# Nanobody recognition of a Marseillevirus MORN repeat protein

The surface covered by the binder is built mainly of β-strands, with glutamates, aromatic side chains and a few basic residues spread across the strands and neighbouring loops. It belongs to a MORN repeat-containing protein from an unclassified Marseillevirus, and the sequence shown may be only one domain.

Target: METFLEPREWSALYLVVEQRLVERKETERWEETLNGKRVAVEETGTFSYLLGTNTRHGPFKIVEKRKHMELESFGTFFNGKLEGEFSQKKYLVSDTEGRSMCPLETMSVYKKGRRETFLLK

Starting nanobody: QVQLVESGGGLVQAGGSLRLSCAASGRTLDDYLIGWFRQAPGKEREIVGAIRWSSGSTYYADSVRGRVTISRDYAQNTVYLQMNSLKPEDTAVYYCAAGIFPGLLISDLESQADYWGQGTQVTVSS

Predicted complex (target, then binder):
Amino acid sequence: METFLEPREWSALYLVVEQRLVERKETERWEETLNGKRVAVEETGTFSYLLGTNTRHGPFKIVEKRKHMELESFGTFFNGKLEGEFSQKKYLVSDTEGRSMCPLETMSVYKKGRRETFLLK
Amino acid sequence: QVQLVESGGGLVQAGGSLRLSCAASGRTLDDYLIGWFRQAPGKEREIVGAIRWSSGSTYYADSVRGRVTISRDYAQNTVYLQMNSLKPEDTAVYYCAAGIFPGLLISDLESQADYWGQGTQVTVSS
Repeated sequence: METFLEPREWSALYLVVEQRLVERKETERWEETLNGKRVAVEETGTFSYLLGTNTRHGPFKIVEKRKHMELESFGTFFNGKLEGEFSQKKYLVSDTEGRSMCPLETMSVYKKGRRETFLLK
Repeated sequence: QVQLVESGGGLVQAGGSLRLSCAASGRTLDDYLIGWFRQAPGKEREIVGAIRWSSGSTYYADSVRGRVTISRDYAQNTVYLQMNSLKPEDTAVYYCAAGIFPGLLISDLESQADYWGQGTQVTVSS
């Protein structure tokens, strides 16, 4: 693939109309209760939206932080529903070494919001 | 497709208790965040709390913390809202809602939920 292009000859007649996406980032801090124990949680989500709507469309990332664990989640929405690969990376966190270098990884495949497969990596 | 049906509402005196149920049908809730919401006449709808179905972890709004408990029953595919020490201010229509949890923050549940129940009235008399 040549990277050099003559501008005036770059009048190719095909047209790709892409919907415009806007990215929004939100951070929430809350306290979950699990097995009678209260744990502080910080969640940061970065989501793509169709311009001018509240409809999620395109890639997203969620980071959940707990005292000794961080969870990163990655996926894609298609018109408001999970579609395609959804993956998670779970990192252990220590006070002395910080976040582990080798996360536990999982992957799922969604179609129209339904989970079709689940894999451990 | 999921259908949510609330039940257990009614009239109760201040200081009393009620347990609401949100029964789900159609499929399992494995990937869902299920929330309880309430709306008093003339006020905006507000979250009461939520539960992640798979883990059982729960969240509670500050306005009800210490007075409510959310739990689930796998066999009946049902989420419960136990309310204690009820006050007249708790009078509202209570709704349950469910959204795909891997792609939702708790604050997003109201706007992004895929499924809502029809609501059940709770009235707390003084």

Structures and outcomes alike are computed, with each effect scored on a predicted interface and none confirmed by experiment. Numbering is sequential along each chain rather than by an antibody scheme. Each design is made from, and compared with, the current lead, initially the starting nanobody. Mutated residues always belong to the binder, and the partners they contact to the target.

## 1. Positions 31 and 103

Serine in place of Asp31 (CDR1) accompanies threonine in place of Gly103 (CDR3). The aspartate forms a salt bridge with the target's Arg115, and the glycine backbone bonds to Arg56. The design is predicted to impair binding. Ser31 offers only a hydrogen bond and Thr103 hardly reaches Arg56, so either loss may be responsible.

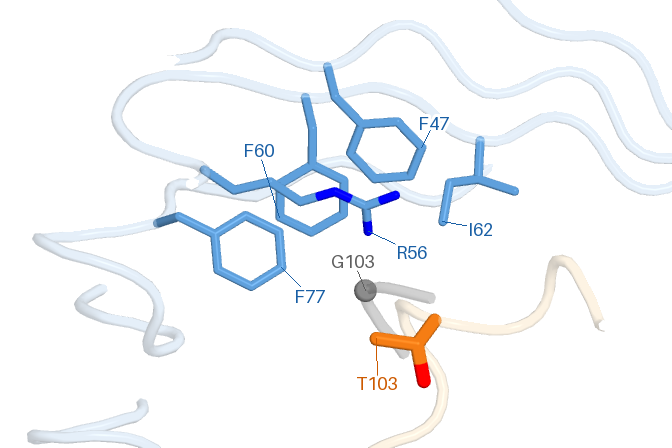
Threonine in place of Gly103 near the target's Arg56 and Phe60, with the old residue gray, the new orange and the target blue. Only one of the repeated predictions is pictured each time, with dashes for its possible hydrogen bonds; only those that persist from model to model count as bonds in the text.

## 2. Positions 102, 104 and 114

CDR3 receives asparagine in place of Pro102, lysine in place of Leu104 and phenylalanine in place of Asp114. The proline rests on the target's Phe86, while the others make only glancing contact. By the score, the result is inferior. Asn102 adds a hydrogen bond to Tyr110 and Lys104 meets Phe77, but the binder's Gly103 loses Arg56, perhaps because the loop is less constrained without proline.

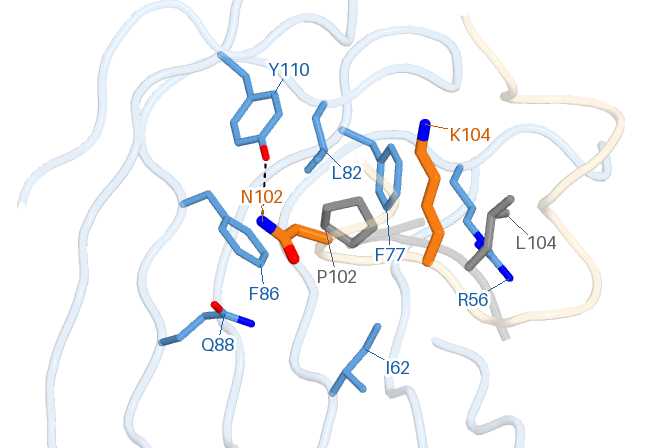
Asparagine in place of Pro102 and lysine in place of Leu104, with the target's Phe77, Phe86 and Tyr110.

## 3. Positions 100 and 107

Tyrosine stands in place of both Ile100, which grazes the target's Leu82 and Gly113, and Ser107, which hydrogen-bonds to Glu28 through backbone and side chain. Weaker binding is predicted. The rings lie against Tyr110 and Glu28 respectively, apparently a poor exchange for the serine's bonds.

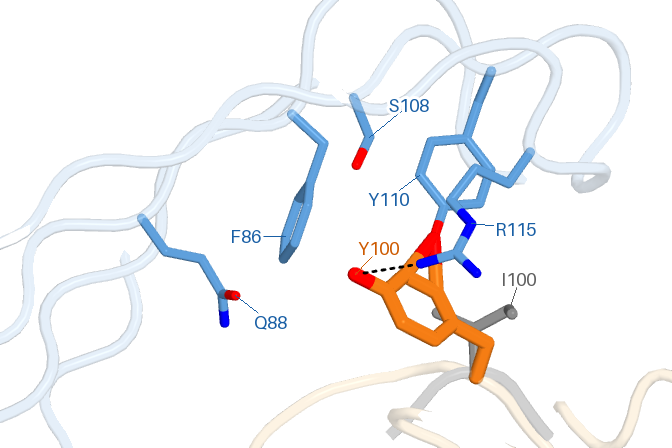
Tyrosine in place of Ile100 near the target's Tyr110, with the old binder laid onto the new pose.

## 4. Positions 31, 57 and 105

This design has tyrosine in place of Asp31, alanine in place of Ser57 (CDR2) and valine in place of Leu105. The originals contact, respectively, the target's Arg115, Glu32 and a patch spanning Glu28, Glu43, Gly45, Phe47 and Ile62. It is predicted to impair binding severely. No reliable pose emerges, leaving the cause unresolved.

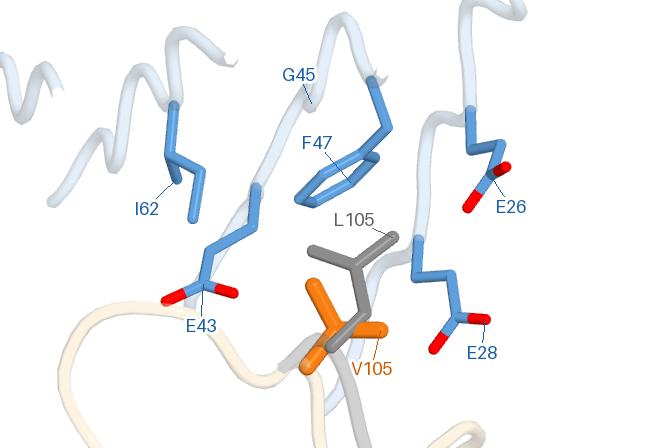
Valine in place of Leu105, with the target's Glu28, Glu43 and Phe47.

## 5. Positions 103 and 105

Tryptophan in place of Gly103 and asparagine in place of Leu105 alter the residues that meet the target's Arg56 and the Glu43 patch. The pair is predicted to weaken binding. In a shifted pose, Trp103 covers Phe60, Ile62, Phe77 and Phe86, and Asn105 bonds to Glu43. The binder's Ser107 loses its backbone bond to Glu28, suggesting that the added packing displaces the loop.

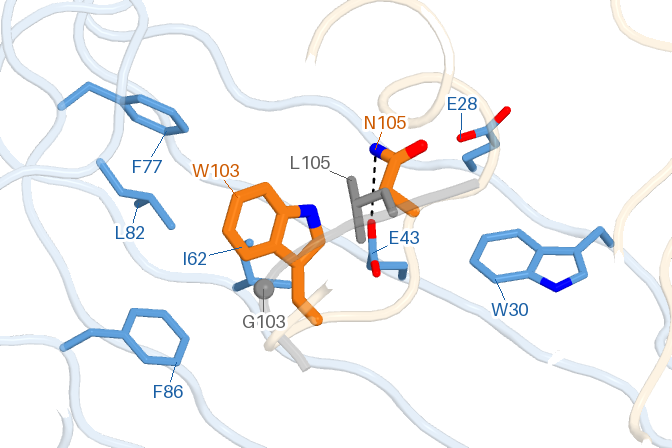
Tryptophan in place of Gly103 and asparagine in place of Leu105 near the target's Glu43 and Phe77, with the old binder laid onto the new pose.

## 6. Positions 31, 102 and 107

Asparagine in place of Asp31 joins lysine in place of both Pro102 and Ser107, whose respective target partners are Arg115, Phe86 and Glu28. The design is far inferior by the score. Its placement is too uncertain for contacts to explain why.

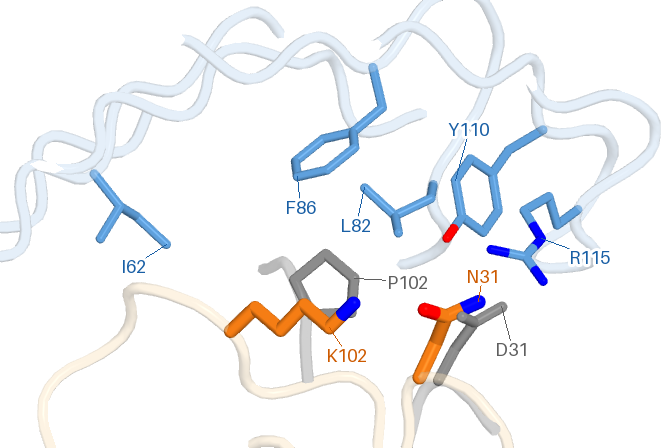
Lysine in place of Pro102 and asparagine in place of Asp31, laid onto the earlier pose near the target's Phe86 and Arg115.

## 7. Positions 103 and 108

The mutations are phenylalanine in place of Gly103 and tryptophan in place of Asp108. Both originals engage the target's Arg56, the aspartate through a salt bridge. The prediction is for impaired binding. The pose shifts, Phe103 scarcely meets Glu43, and Trp108 merely lies against Arg56, probably an inadequate substitute for a complementary charge.

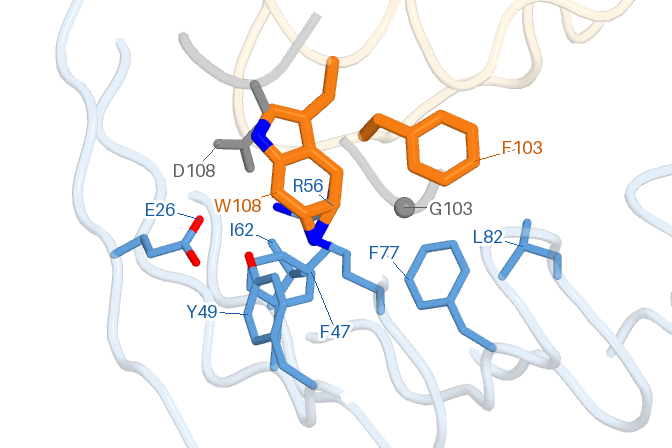
Phenylalanine in place of Gly103 and tryptophan in place of Asp108, with the target's Phe47 and Arg56.

## 8. Positions 59 and 102

Isoleucine appears in place of Tyr59, which lies on the target's Trp30, and of Pro102, which lies on Phe86. The score rates this design inferior. Both contacts persist, extended to Glu32 and Leu82 respectively, so the contacts offer no clear explanation.

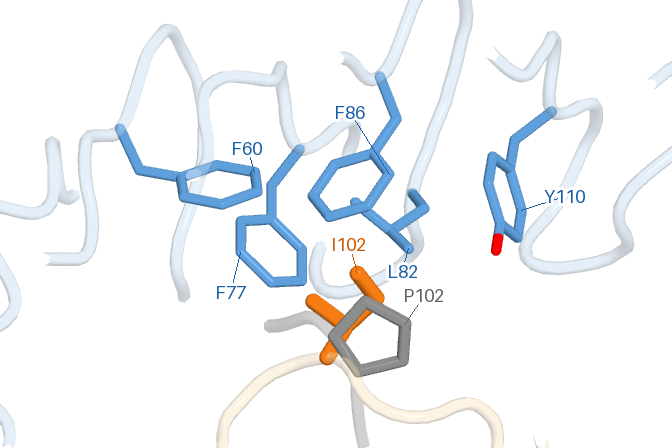
Isoleucine in place of Pro102, with the target's Leu82 and Phe86.

## 9. Positions 55, 100 and 105

Arginine in place of Ser55, lysine in place of Ile100 and histidine in place of Leu105 are combined. The serine brushes the target's Leu34, the isoleucine is similarly peripheral, and the leucine covers the Glu43 patch. Binding is predicted to weaken greatly. Without a dependable pose, no single mutation can be blamed.

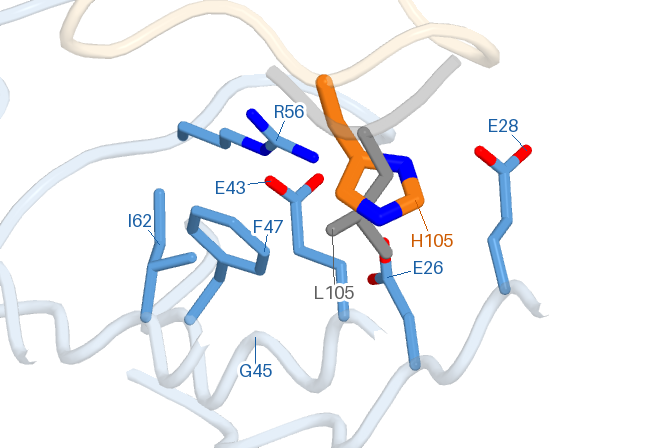
Histidine in place of Leu105, with the target's Glu28, Glu43 and Phe47.

## 10. Positions 52, 103 and 107

Here leucine is in place of Arg52, arginine in place of Gly103 and phenylalanine in place of Ser107. The originals bond to the target's Glu43, Arg56 and Glu28, respectively. The design scores as markedly inferior. The binder docks differently, with Leu52 on Trp30, Arg103 paired with Glu28 and Phe107 lacking a stable partner. The new salt bridge seemingly cannot offset the lost bonds.

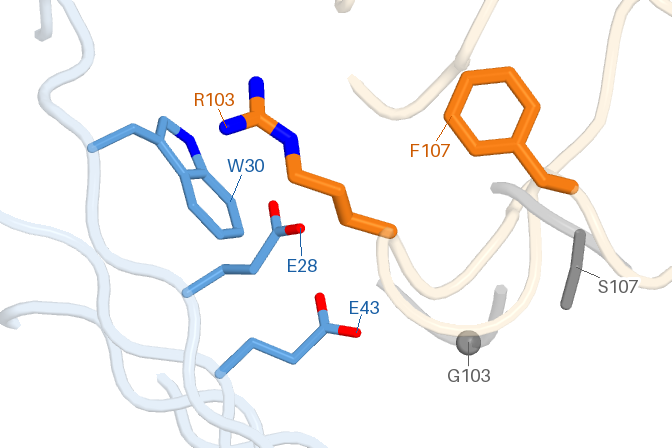
Arginine in place of Gly103 and phenylalanine in place of Ser107 near the target's Glu28 and Trp30, with the old binder laid onto the new pose.

## 11. Positions 103, 105 and 106

CDR3 takes threonine in place of Gly103, arginine in place of Leu105 and proline in place of Ile106. The glycine bonds to the target's Arg56, the leucine covers the Glu43 patch, and the isoleucine contacts Glu28 and Trp30. This combination is predicted to improve binding and becomes the current lead.

In a shifted pose, Arg105 forms salt bridges with Glu28 and Glu43 and bonds to the backbone of Glu26 and Glu43. Thr103 also bonds to Glu43, while Pro106 rests on Glu28 and Trp30. A long cationic side chain plausibly suits this acidic patch better than leucine, although no mutation is isolated. Thr103 also appears in the inferior design 1, so its value may depend on its neighbours.

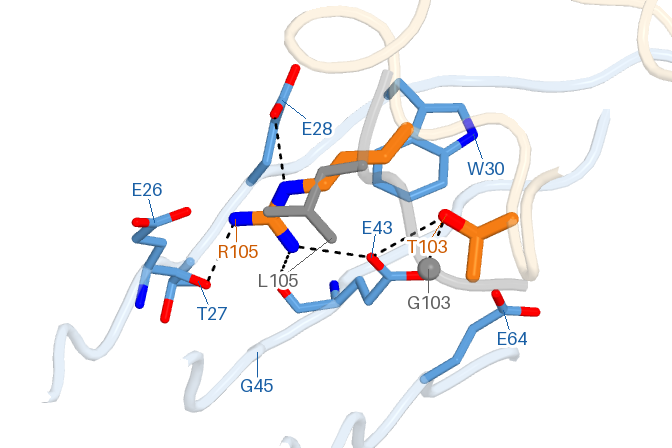
Arginine in place of Leu105 and threonine in place of Gly103, with the target's Glu26, Glu28 and Glu43.

## 12. Positions 27 and 58

Asparagine in place of Arg27, which sits near the target's like-charged Arg114, is paired with aspartate in place of Thr58, which bonds to the Thr33 backbone. A large impairment of binding is predicted. Asn27 has no lasting contact, and Asp58 keeps the backbone pairing but loses threonine's additional hydrogen bond. These modest changes do not readily explain so large an effect.

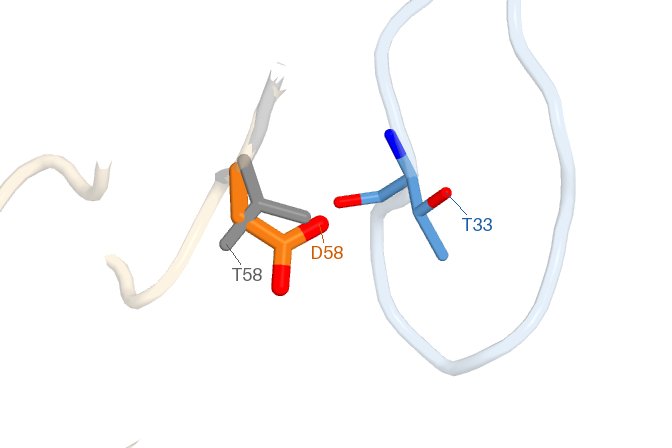
Aspartate in place of Thr58, beside the target's Thr33.

## 13. Positions 55 and 100

The design carries aspartate in place of Ser55 and serine in place of Ile100. The old serine skims the target's Leu34, and the isoleucine skims Tyr110, Gly113 and Arg114. It is superior by the score, and both mutations pass into the current lead.

Asp55 lies against Leu34, while Ser100 bonds to Tyr110 through its backbone and to the main chain of Gly113 and Arg115. A small hydroxyl-bearing residue probably fits where isoleucine cannot bond. The binder's Arg52 also gains a salt bridge with Glu32, and the credit cannot be divided.

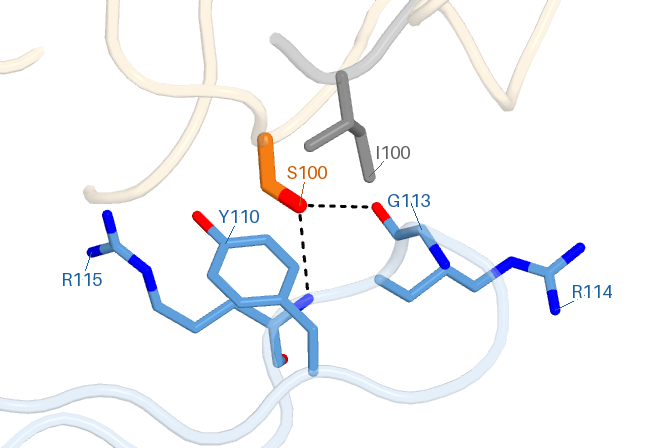
Serine in place of Ile100, with the target's Tyr110, Gly113 and Arg115.

## 14. Positions 105, 106 and 107

Leucine in place of Arg105, glycine in place of Pro106 and alanine in place of Ser107 change a segment that engages the target's Glu28, Trp30 and Glu43. The mutations are predicted to weaken binding sharply. The pose moves, Leu105 packs without salt bridges, and the other two residues disengage. Charge pairing and loop rigidity probably both suffer.

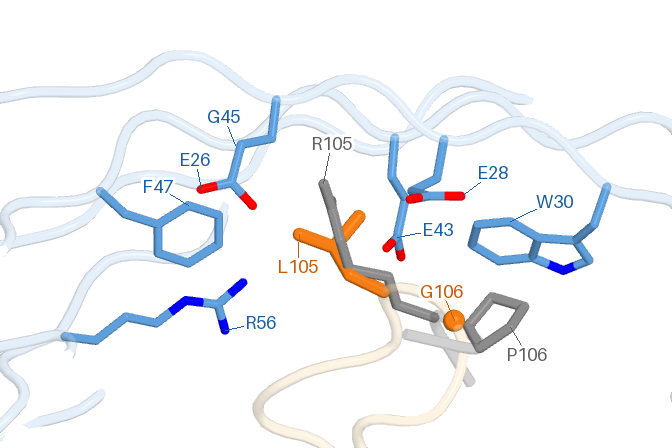
Leucine in place of Arg105 and glycine in place of Pro106, with the target's Glu28, Trp30 and Glu43.

## 15. Positions 100 and 107

Phenylalanine in place of Ser100 comes with lysine in place of Ser107. The first serine bonds to the target's Tyr110, Gly113 and Arg115, the second to Glu28. An inferior score follows. Phe100 only packs against Tyr110, and Lys107 keeps the backbone bond but not the side-chain one, so lost hydrogen bonding is a likely cause.

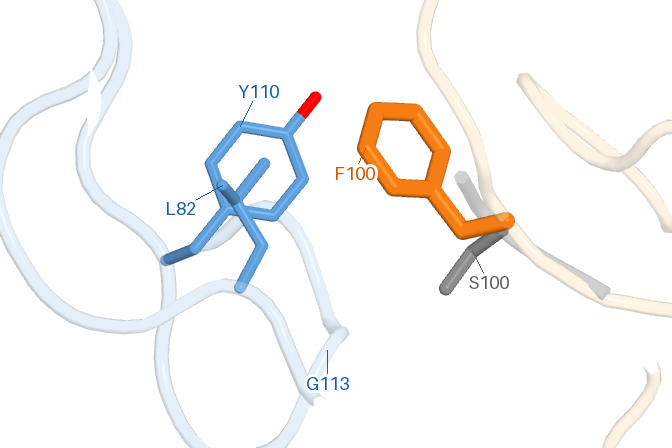
Phenylalanine in place of Ser100 near the target's Tyr110 and Gly113, with the old binder laid onto the new pose.

## 16. Positions 57 and 107

Methionine is in place of Ser57, which bonds to the target's Glu32 and touches Leu34, and lysine is in place of Ser107, the partner of Glu28. Predicted binding is much weaker. Lys107 gains a salt bridge with Glu28 but loses the backbone bond, and Met57 merely rests on Glu32. The binder's Arg52 and Thr58 also lose bonds, suggesting that methionine unsettles CDR2.

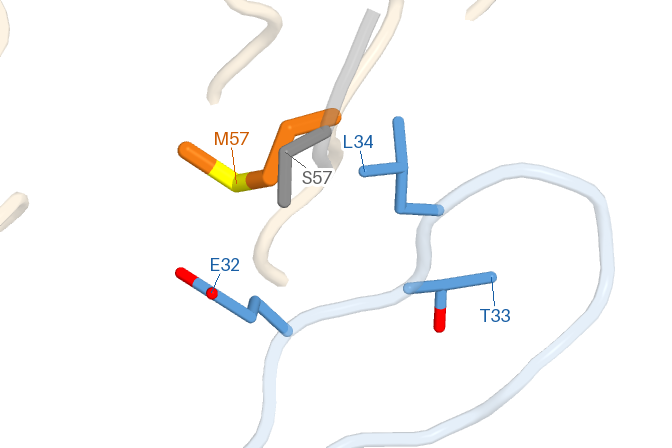
Methionine in place of Ser57, with the target's Glu32, Thr33 and Leu34.

## 17. Positions 104, 105 and 108

CDR3 gains phenylalanine in place of Leu104, asparagine in place of Arg105 and tyrosine in place of Asp108. The leucine touches the target's Glu32, the arginine pairs with Glu28 and Glu43, and the aspartate with Arg56. The design is predicted to impair binding. Phe104 reaches Trp30, Asn105 bonds to Glu43 and Tyr108 covers Phe47 and Arg56, but the lost salt bridges probably outweigh these contacts.

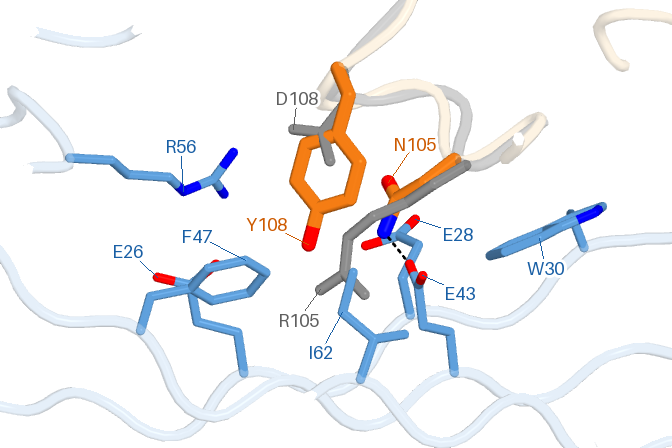
Asparagine in place of Arg105 and tyrosine in place of Asp108, with the target's Glu28, Glu43 and Arg56.

## 18. Positions 100 and 114

Proline in place of Ser100, which bonds to the target's Tyr110, Gly113 and Arg115, accompanies leucine in place of Asp114, which forms a salt bridge with Lys81. The score is essentially unchanged, and the current lead stands. Pro100 retains the backbone bond to Tyr110 and packs against it, while Leu114 lies on Lys81 and Arg114. Packing may compensate for the lost polar contacts, and compactness may matter more at position 100 than the hydroxyl.

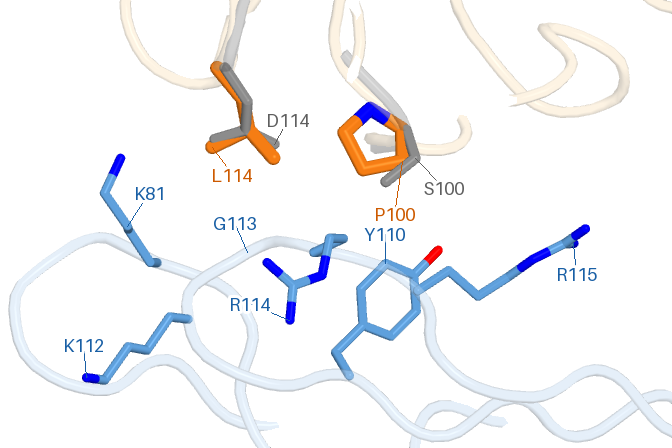
Proline in place of Ser100 and leucine in place of Asp114, with the target's Lys81, Tyr110 and Arg114.

## The preferred interface

Design 13 is the best overall, far superior to the starting nanobody by the score and with a confidently predicted interface. It carries Asp55, Ser100, Thr103, Arg105 and Pro106.

Final nanobody: QVQLVESGGGLVQAGGSLRLSCAASGRTLDDYLIGWFRQAPGKEREIVGAIRWSDGSTYYADSVRGRVTISRDYAQNTVYLQMNSLKPEDTAVYYCAAGSFPTLRPSDLESQADYWGQGTQVTVSS

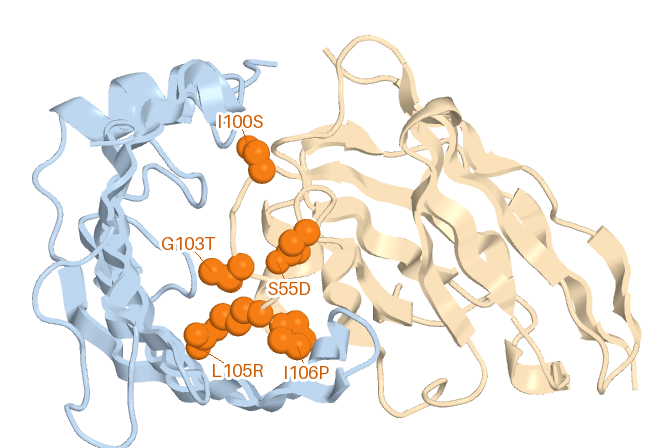
The final complex, with the target pale blue, the binder pale orange and the side chains that differ from the start as orange spheres.

Because every design combines mutations, preferences at single positions remain inferences. The predictions favor a CDR3 that meets the target's Glu28 and Glu43 with arginine at binder position 105, supported by Thr103, Pro106 and the hydrogen-bonding Ser107. They also favor a compact residue at 100 beside the target's Tyr110, proline at 102 on its Phe86, and aspartates at 31 and 108 opposite its Arg115 and Arg56. In CDR2, the polar Ser57 and Thr58 suit the target's strand from Glu32 to Leu34, with the binder's Arg52 pairing with Glu32 and Tyr59 resting on Trp30.

The predictions disfavor designs with bulky side chains at 100 or 103, any tested replacement of Ser107, or an aromatic ring in place of Asp108. On this surface, added packing seldom appears to repay the loss of a well-placed salt bridge or hydrogen bond.